# Side-chain edits in a minibinder against a cyanobacterial DUF4265 protein

The target was a DUF4265 domain-containing protein from Cyanophyceae, and the binder was a 68-residue helical miniprotein.

Target sequence: MSYFLRIFCQSSQQRPWEEIANFIEEGCYFEKKPCFEPSPSGDSAKHTQRKSLAIHYQPGKRPVIIELNGDDKLLQQEIKETISQLSERSQQESDLACQLAASKQVIAIEIDQEDAGWEMLDCLEAYLASSLSGIIYAPEDGFYDDQLQPVYQF

Starting binder sequence: VNIYSLFLLFVARRRYRRAVRKGKISPEFREIFENFLRQFERRVRNGESFERVKKFFREFIRFLRRIQ

The target site combined a helical surface, including Phe23, Ala126 and Tyr127, with the acidic Glu119, Asp122 and Glu125 and loops around Tyr29 and Leu148. The binder faced it with helices 1 and 3.

All structures and binding changes described here were computed, not measured. Each trial was compared with its parent, the best design up to that point.

## Trial 1: R21N and R65L

The model suggested that R21N with R65L lowered affinity, and both were dropped. On helix 1, Arg21 had rested against target Gln153, which Asn only grazed. On helix 3, Leu could not replace the salt bridge from Arg65 to target Glu119, and binder Arg15 also lost its bridge to that residue. Removing positive charge beside an acidic surface was a plausible cause, although neither edit was isolated.

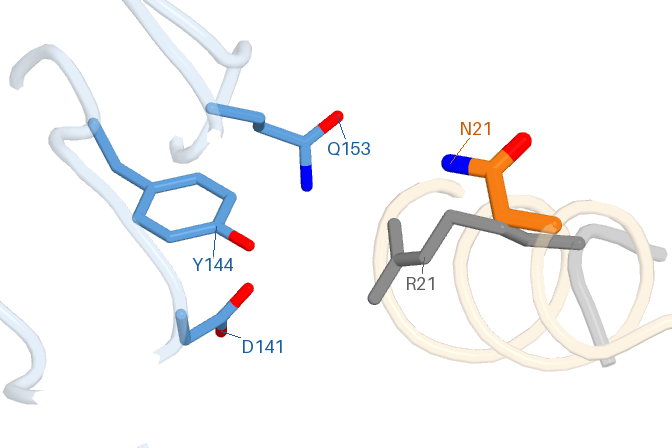
R21N near target Asp141, Tyr144 and Gln153, with the old side chain gray, the new one orange and target residues blue. The close-ups each come from a single predicted structure, whose polar contacts are dashed; the text follows the consensus of the predictions, so the two can differ.

## Trial 2: F7Y and F10L

Prediction placed F7Y with F10L below the parent, which was retained. On helix 1, Tyr7 kept the phenylalanine's packing against target Phe23, Ala126 and Tyr127, added Cys123 and hydrogen-bonded to Ser130. Phe10 had covered target Gln147 and Leu148, whereas Leu10 reached only Gln147. Binder Arg15 again lost its bridge to Glu119. The trial did not separate the two edits.

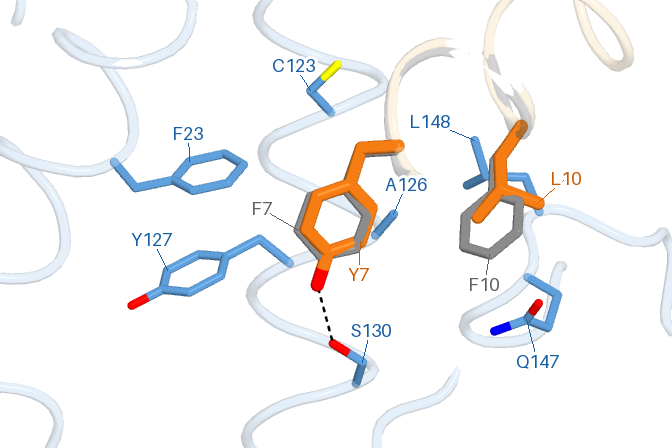
F7Y and F10L with target Phe23, Tyr127, Ser130, Gln147 and Leu148.

## Trial 3: R18K and R58K

The variant carrying R18K and R58K was predicted to bind more strongly and became the parent. Arg18, on helix 1, had no stable target contact, but Lys18 formed a salt bridge with target Asp141. On helix 3, Lys58 only brushed target Tyr29 and Glu31, whereas Arg58 had packed against Tyr29. Binder Arg14 gained contact with Tyr144. The new charge pair was the likeliest source of the gain.

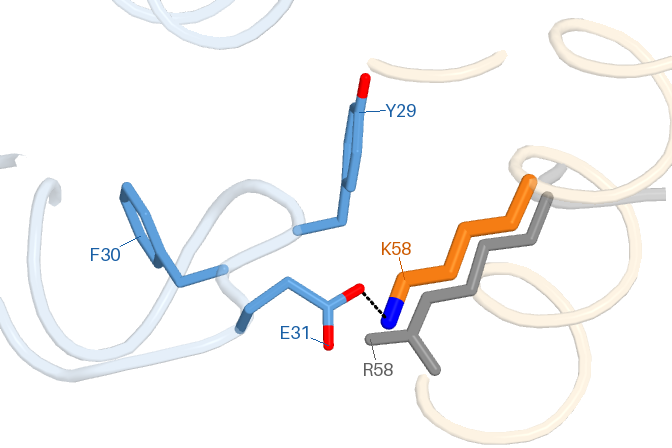
R58K beside target Tyr29, Phe30 and Glu31.

## Trial 4: F10H and F50E

The computed effect of F10H with F50E was severely detrimental, and both were discarded. Phe10 had lain against target Gln147 and Leu148, and Phe50, on helix 3, against Gly27. The variant could not be placed reliably on the target, so its contacts were unknown. Replacing two hydrophobic rings with polar groups, one an acid near target Glu26, may have been responsible.

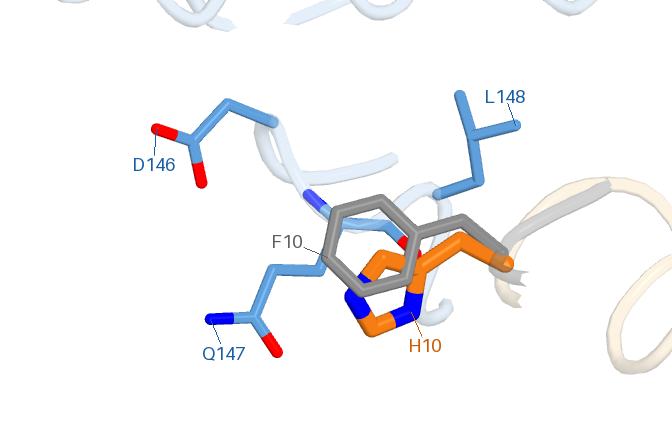
F10H overlaid on the parent's pose, near target Asp146, Gln147 and Leu148.

## Trial 5: F10Y

F10Y appeared to have little effect on predicted binding and was not adopted here. Like Phe, Tyr10 packed against target Gln147 and Leu148. This loop seemed to tolerate the added hydroxyl without benefiting from it.

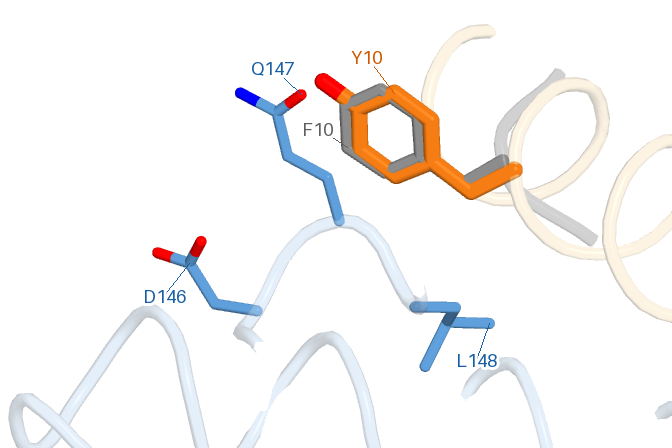
F10Y beside target Asp146, Gln147 and Leu148.

## Trial 6: R15K

With R15K, the binder was expected to rank below the parent, so Arg stayed. From helix 1, Arg15 had bridged target Glu119 and Asp122 and hydrogen-bonded to the backbone of Gly117 and Trp118. Lys kept the Asp122 bridge, the Gly117 bond and packing on Glu119, but lost the rest. Its single amino group probably could not serve as many partners as the broad guanidinium group.

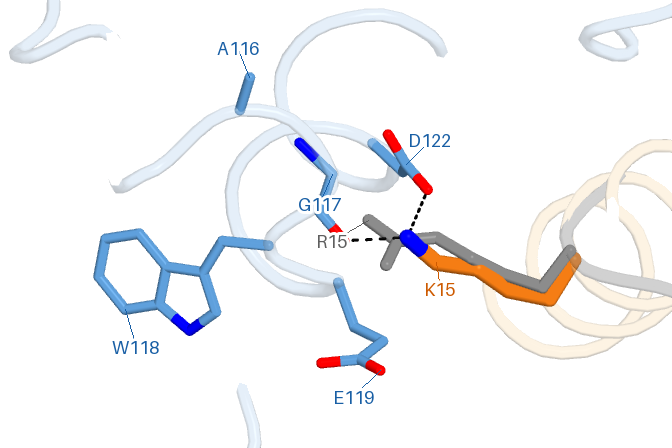
R15K with target Gly117, Trp118, Glu119 and Asp122.

## Trial 7: R15N

The model suggested that R15N left affinity far lower, and the edit was rejected. The arginine's network with target Gly117, Trp118, Glu119 and Asp122 gave way to a marginal contact with Asp122. Asn is short and neutral, so its larger penalty relative to Lys implied that reach and charge both mattered.

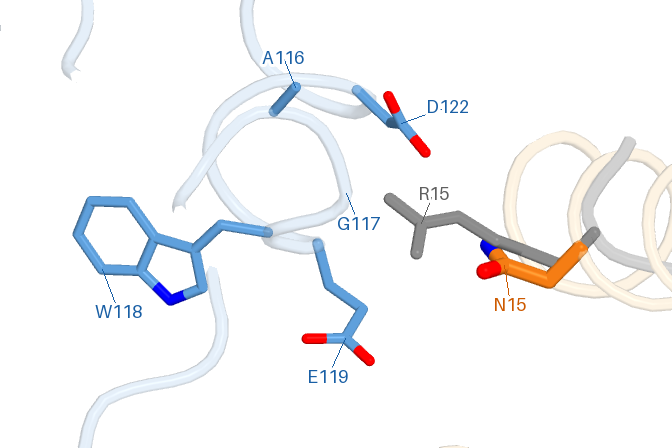
R15N with target Gly117, Trp118, Glu119 and Asp122.

## Trial 8: R14K

R14K fell far below the parent in predicted binding and was not kept. Like Arg, Lys14 on helix 1 bridged target Asp122 and Glu125 and packed against Tyr144 and Leu148. Binder Phe7 gained contact with Cys123, while Arg15 lost its hold on Glu119. These changes did not clearly explain so large a drop, although guanidinium may fit between two carboxylates better.

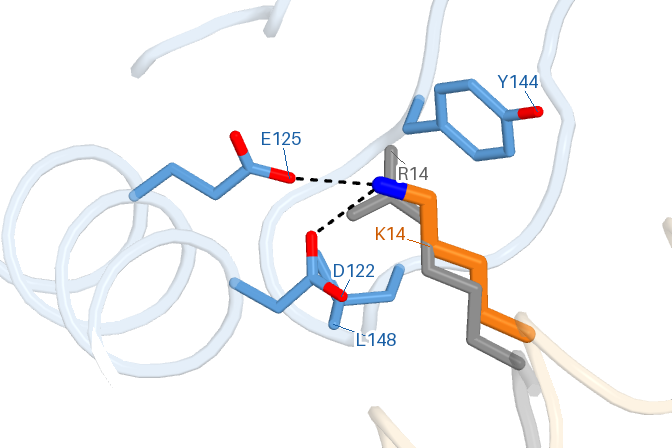
R14K among target Asp122, Glu125, Tyr144 and Leu148.

## Trial 9: K18R

The K18R variant was predicted to bind less strongly, and Lys was retained. Restoring Arg reduced the salt bridge with target Asp141 to a glancing contact, and binder Val11 lost contact with Glu119. Because Lys58 remained, this reversal supported a contribution from Lys18 to the gain in trial 3.

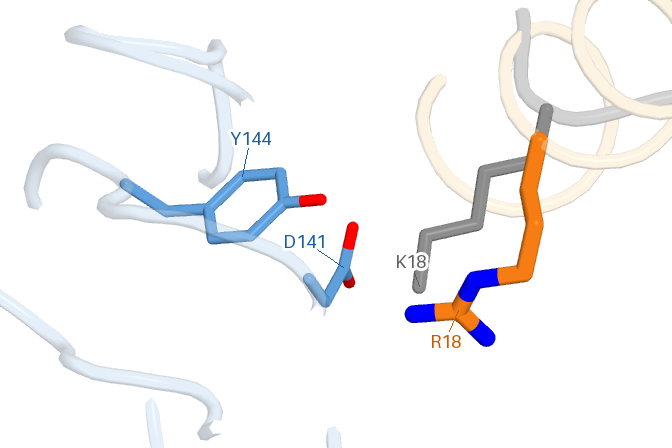
K18R near target Asp141 and Tyr144.

## Trial 10: I61V

The computed effect of I61V was detrimental, so Ile stayed. On helix 3, Ile61 had packed against target Glu119. Val, one carbon smaller, made no lasting target contact, and a new contact between binder Phe7 and target Cys123 apparently did not compensate.

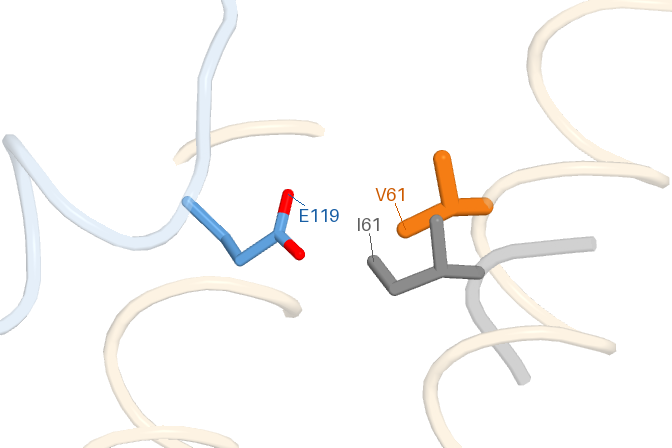
I61V near target Glu119.

## Trial 11: R14M and R65Q

R14M with R65Q appeared to impair predicted binding severely, and neither was kept. Arg14 had bridged target Asp122 and Glu125, and Arg65 had bridged Glu119. Neutral Met and Gln cannot form such pairs, which may explain why no dependable binding arrangement emerged. The loss could not be assigned to either edit alone.

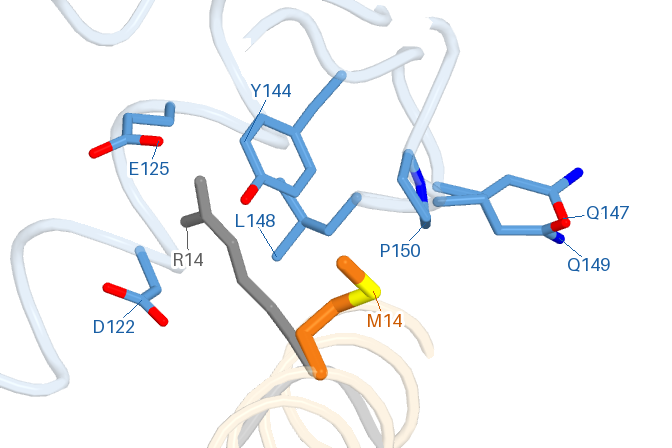
R14M overlaid on the parent's pose, near target Asp122, Glu125, Tyr144 and Leu148.

## Trial 12: F10L

With F10L, the binder was expected to rank below the parent, and the edit was dropped. Leu10 still touched both target Gln147 and Leu148, so the contacts alone did not explain the decline. Given that Tyr was tolerated, a broad aromatic face probably suited this loop better than a branched chain.

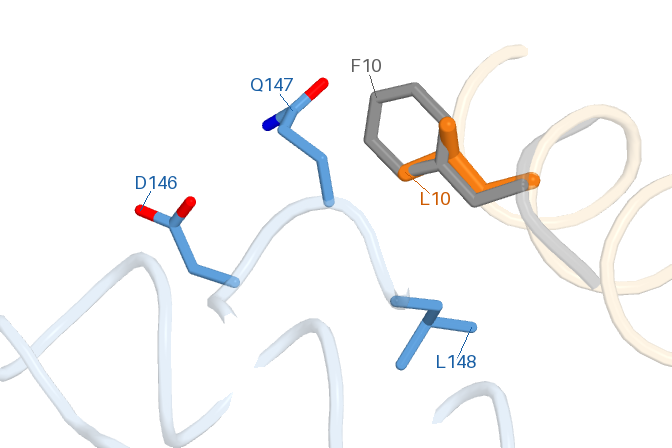
F10L beside target Asp146, Gln147 and Leu148.

## Trial 13: F50Y

The model suggested that F50Y raised affinity, and this variant became the parent. Tyr50 preserved the ring's packing on target Gly27 and added a hydrogen bond to its backbone, which glycine leaves accessible. Binder Arg21 also gained a backbone bond to Phe154, and Phe7 reached Cys123, while Val11 and Arg15 lost some packing. The new hydroxyl plausibly accounted for the improvement.

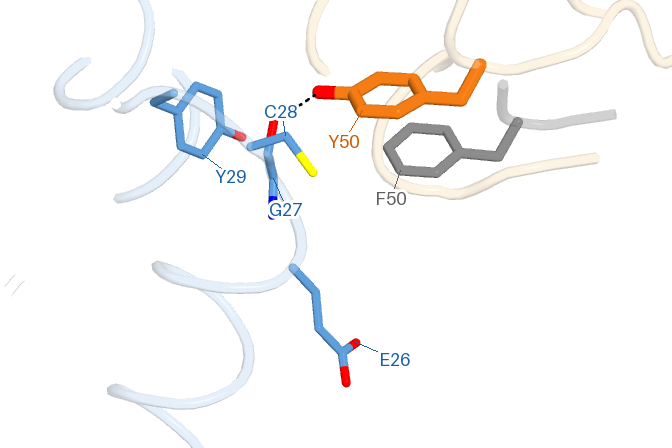
F50Y with target Glu26, Gly27, Cys28 and Tyr29.

## Trial 14: R66E

Prediction placed R66E about level with the parent, which was retained. Neither Arg nor Glu at this helix 3 position engaged the target consistently, which probably explained why reversing the charge mattered so little.

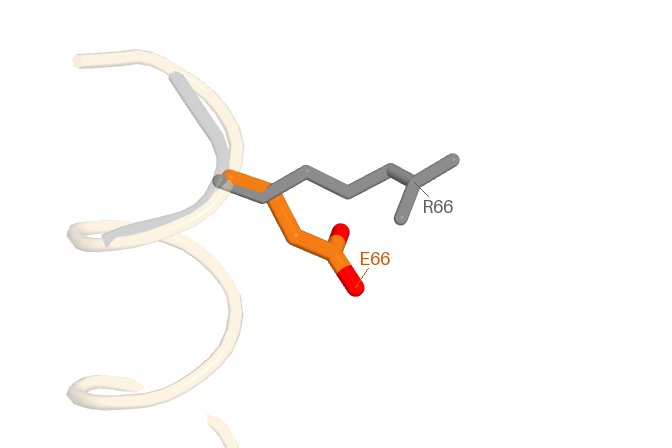
R66E, with no target residue close enough to be drawn.

## Trial 15: F10Y and V11S

The variant carrying F10Y and V11S was predicted to bind more strongly, and both edits were carried forward. Tyr10 kept the packing against target Gln147 and Leu148. On helix 1, Val11 had only packed against target Asp122, whereas Ser11 also hydrogen-bonded to it. Binder Leu8 gained contact with Cys123. Since F10Y alone had been neutral in an earlier parent, the serine was the likelier contributor, although it was not tested separately.

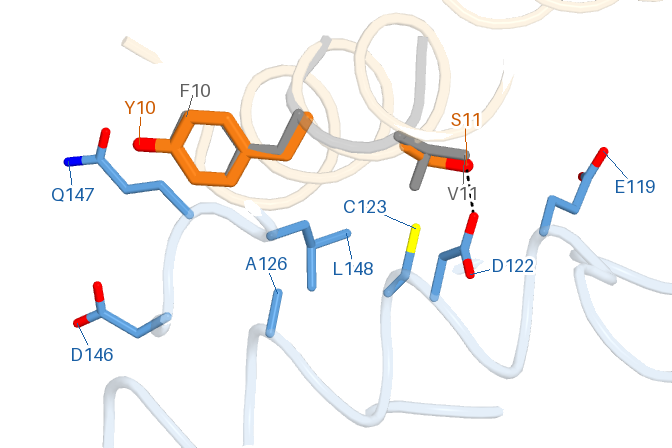
F10Y and V11S with target Asp122, Cys123, Gln147 and Leu148.

## Trial 16: Y4K

The computed effect of Y4K was negligible, and Tyr stayed. Near the start of helix 1, Tyr4 had packed against target Phe23, Glu26 and Gly27 and hydrogen-bonded to Glu26. Lys lost the Gly27 contact but formed a salt bridge with Glu26. Binder Lys54 gained a backbone bond to Gly27, and Arg15 lost packing on Gly117. Gains and losses may have balanced.

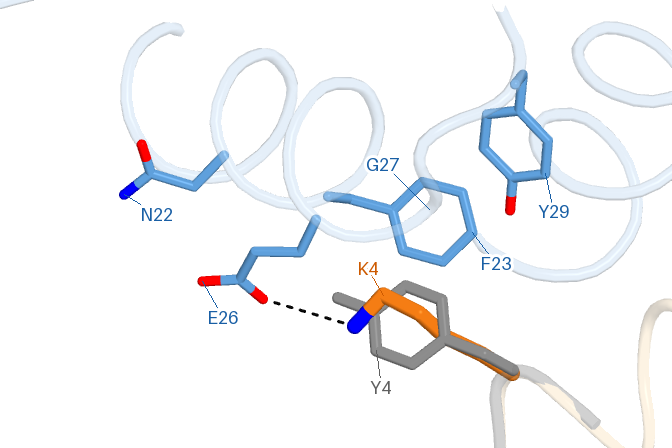
Y4K with target Phe23, Glu26 and Gly27.

## Trial 17: F7Y

F7Y appeared to leave predicted binding essentially unchanged and was not adopted. Tyr7 retained the packing against target Phe23, Cys123, Ala126 and Tyr127 and added a hydrogen bond to Ser130. That bond may only have repaid the cost of removing water from the hydroxyl. The result also pointed to F10L as the likelier liability in trial 2.

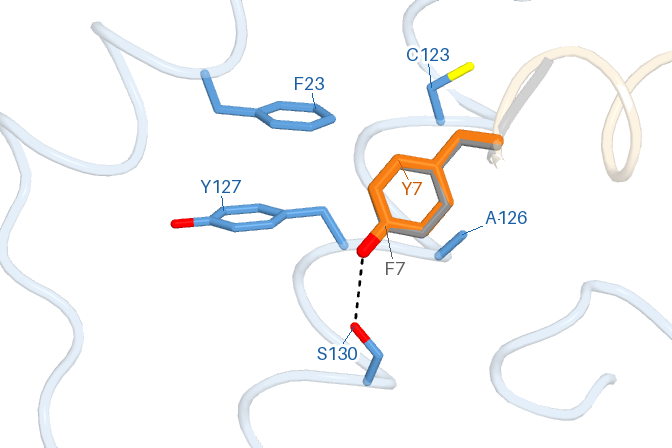
F7Y among target Phe23, Cys123, Ala126, Tyr127 and Ser130.

## Final design

The best design came from trial 15 and carried F10Y, V11S, R18K, F50Y and R58K. It was predicted to bind far better than the starting design, with a confidently modelled interface.

Final binder sequence: VNIYSLFLLYSARRRYRKAVRKGKISPEFREIFENFLRQFERRVRNGESYERVKKFFKEFIRFLRRIQ

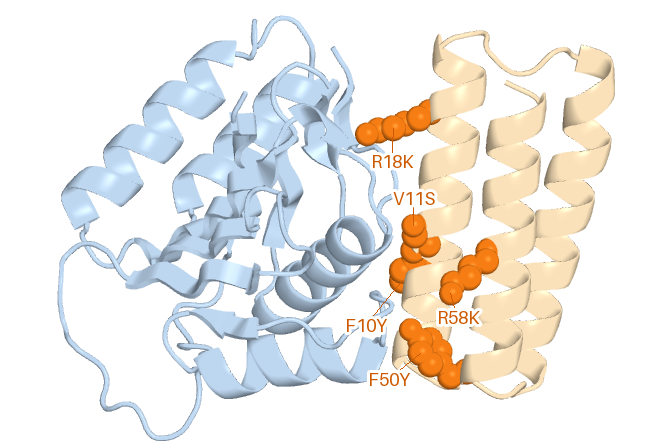
The final complex, with the target pale blue, the binder pale orange and side chains that differ from the start as orange spheres.

## What the predictions favored at this site

Binder helix 1 carried most of the interface. The predictions favored Arg14 against target Asp122 and Glu125, Arg15 against Asp122 and the Gly117 backbone, and Lys18 against Asp141, which Arg21 also bridged in the final design. Phe or Tyr suited position 7, over target Phe23 and Tyr127, and position 10, over Gln147 and Leu148. Position 4 accepted Tyr or Lys beside Glu26.

Hydroxyl groups were favored at Tyr50, on the target's Gly27 backbone, and probably at Ser11, beside Asp122. Elsewhere on helix 3, Phe57 packed against target Glu119, and Ile was preferred to Val at position 61.

The predictions argued against treating Arg and Lys as interchangeable at positions 14, 15 and 18, and especially against Lys14 or Asn15. Leu at position 10 was also disfavored, as were the paired edits that removed two interface arginines or replaced Phe10 and Phe50 with His and Glu.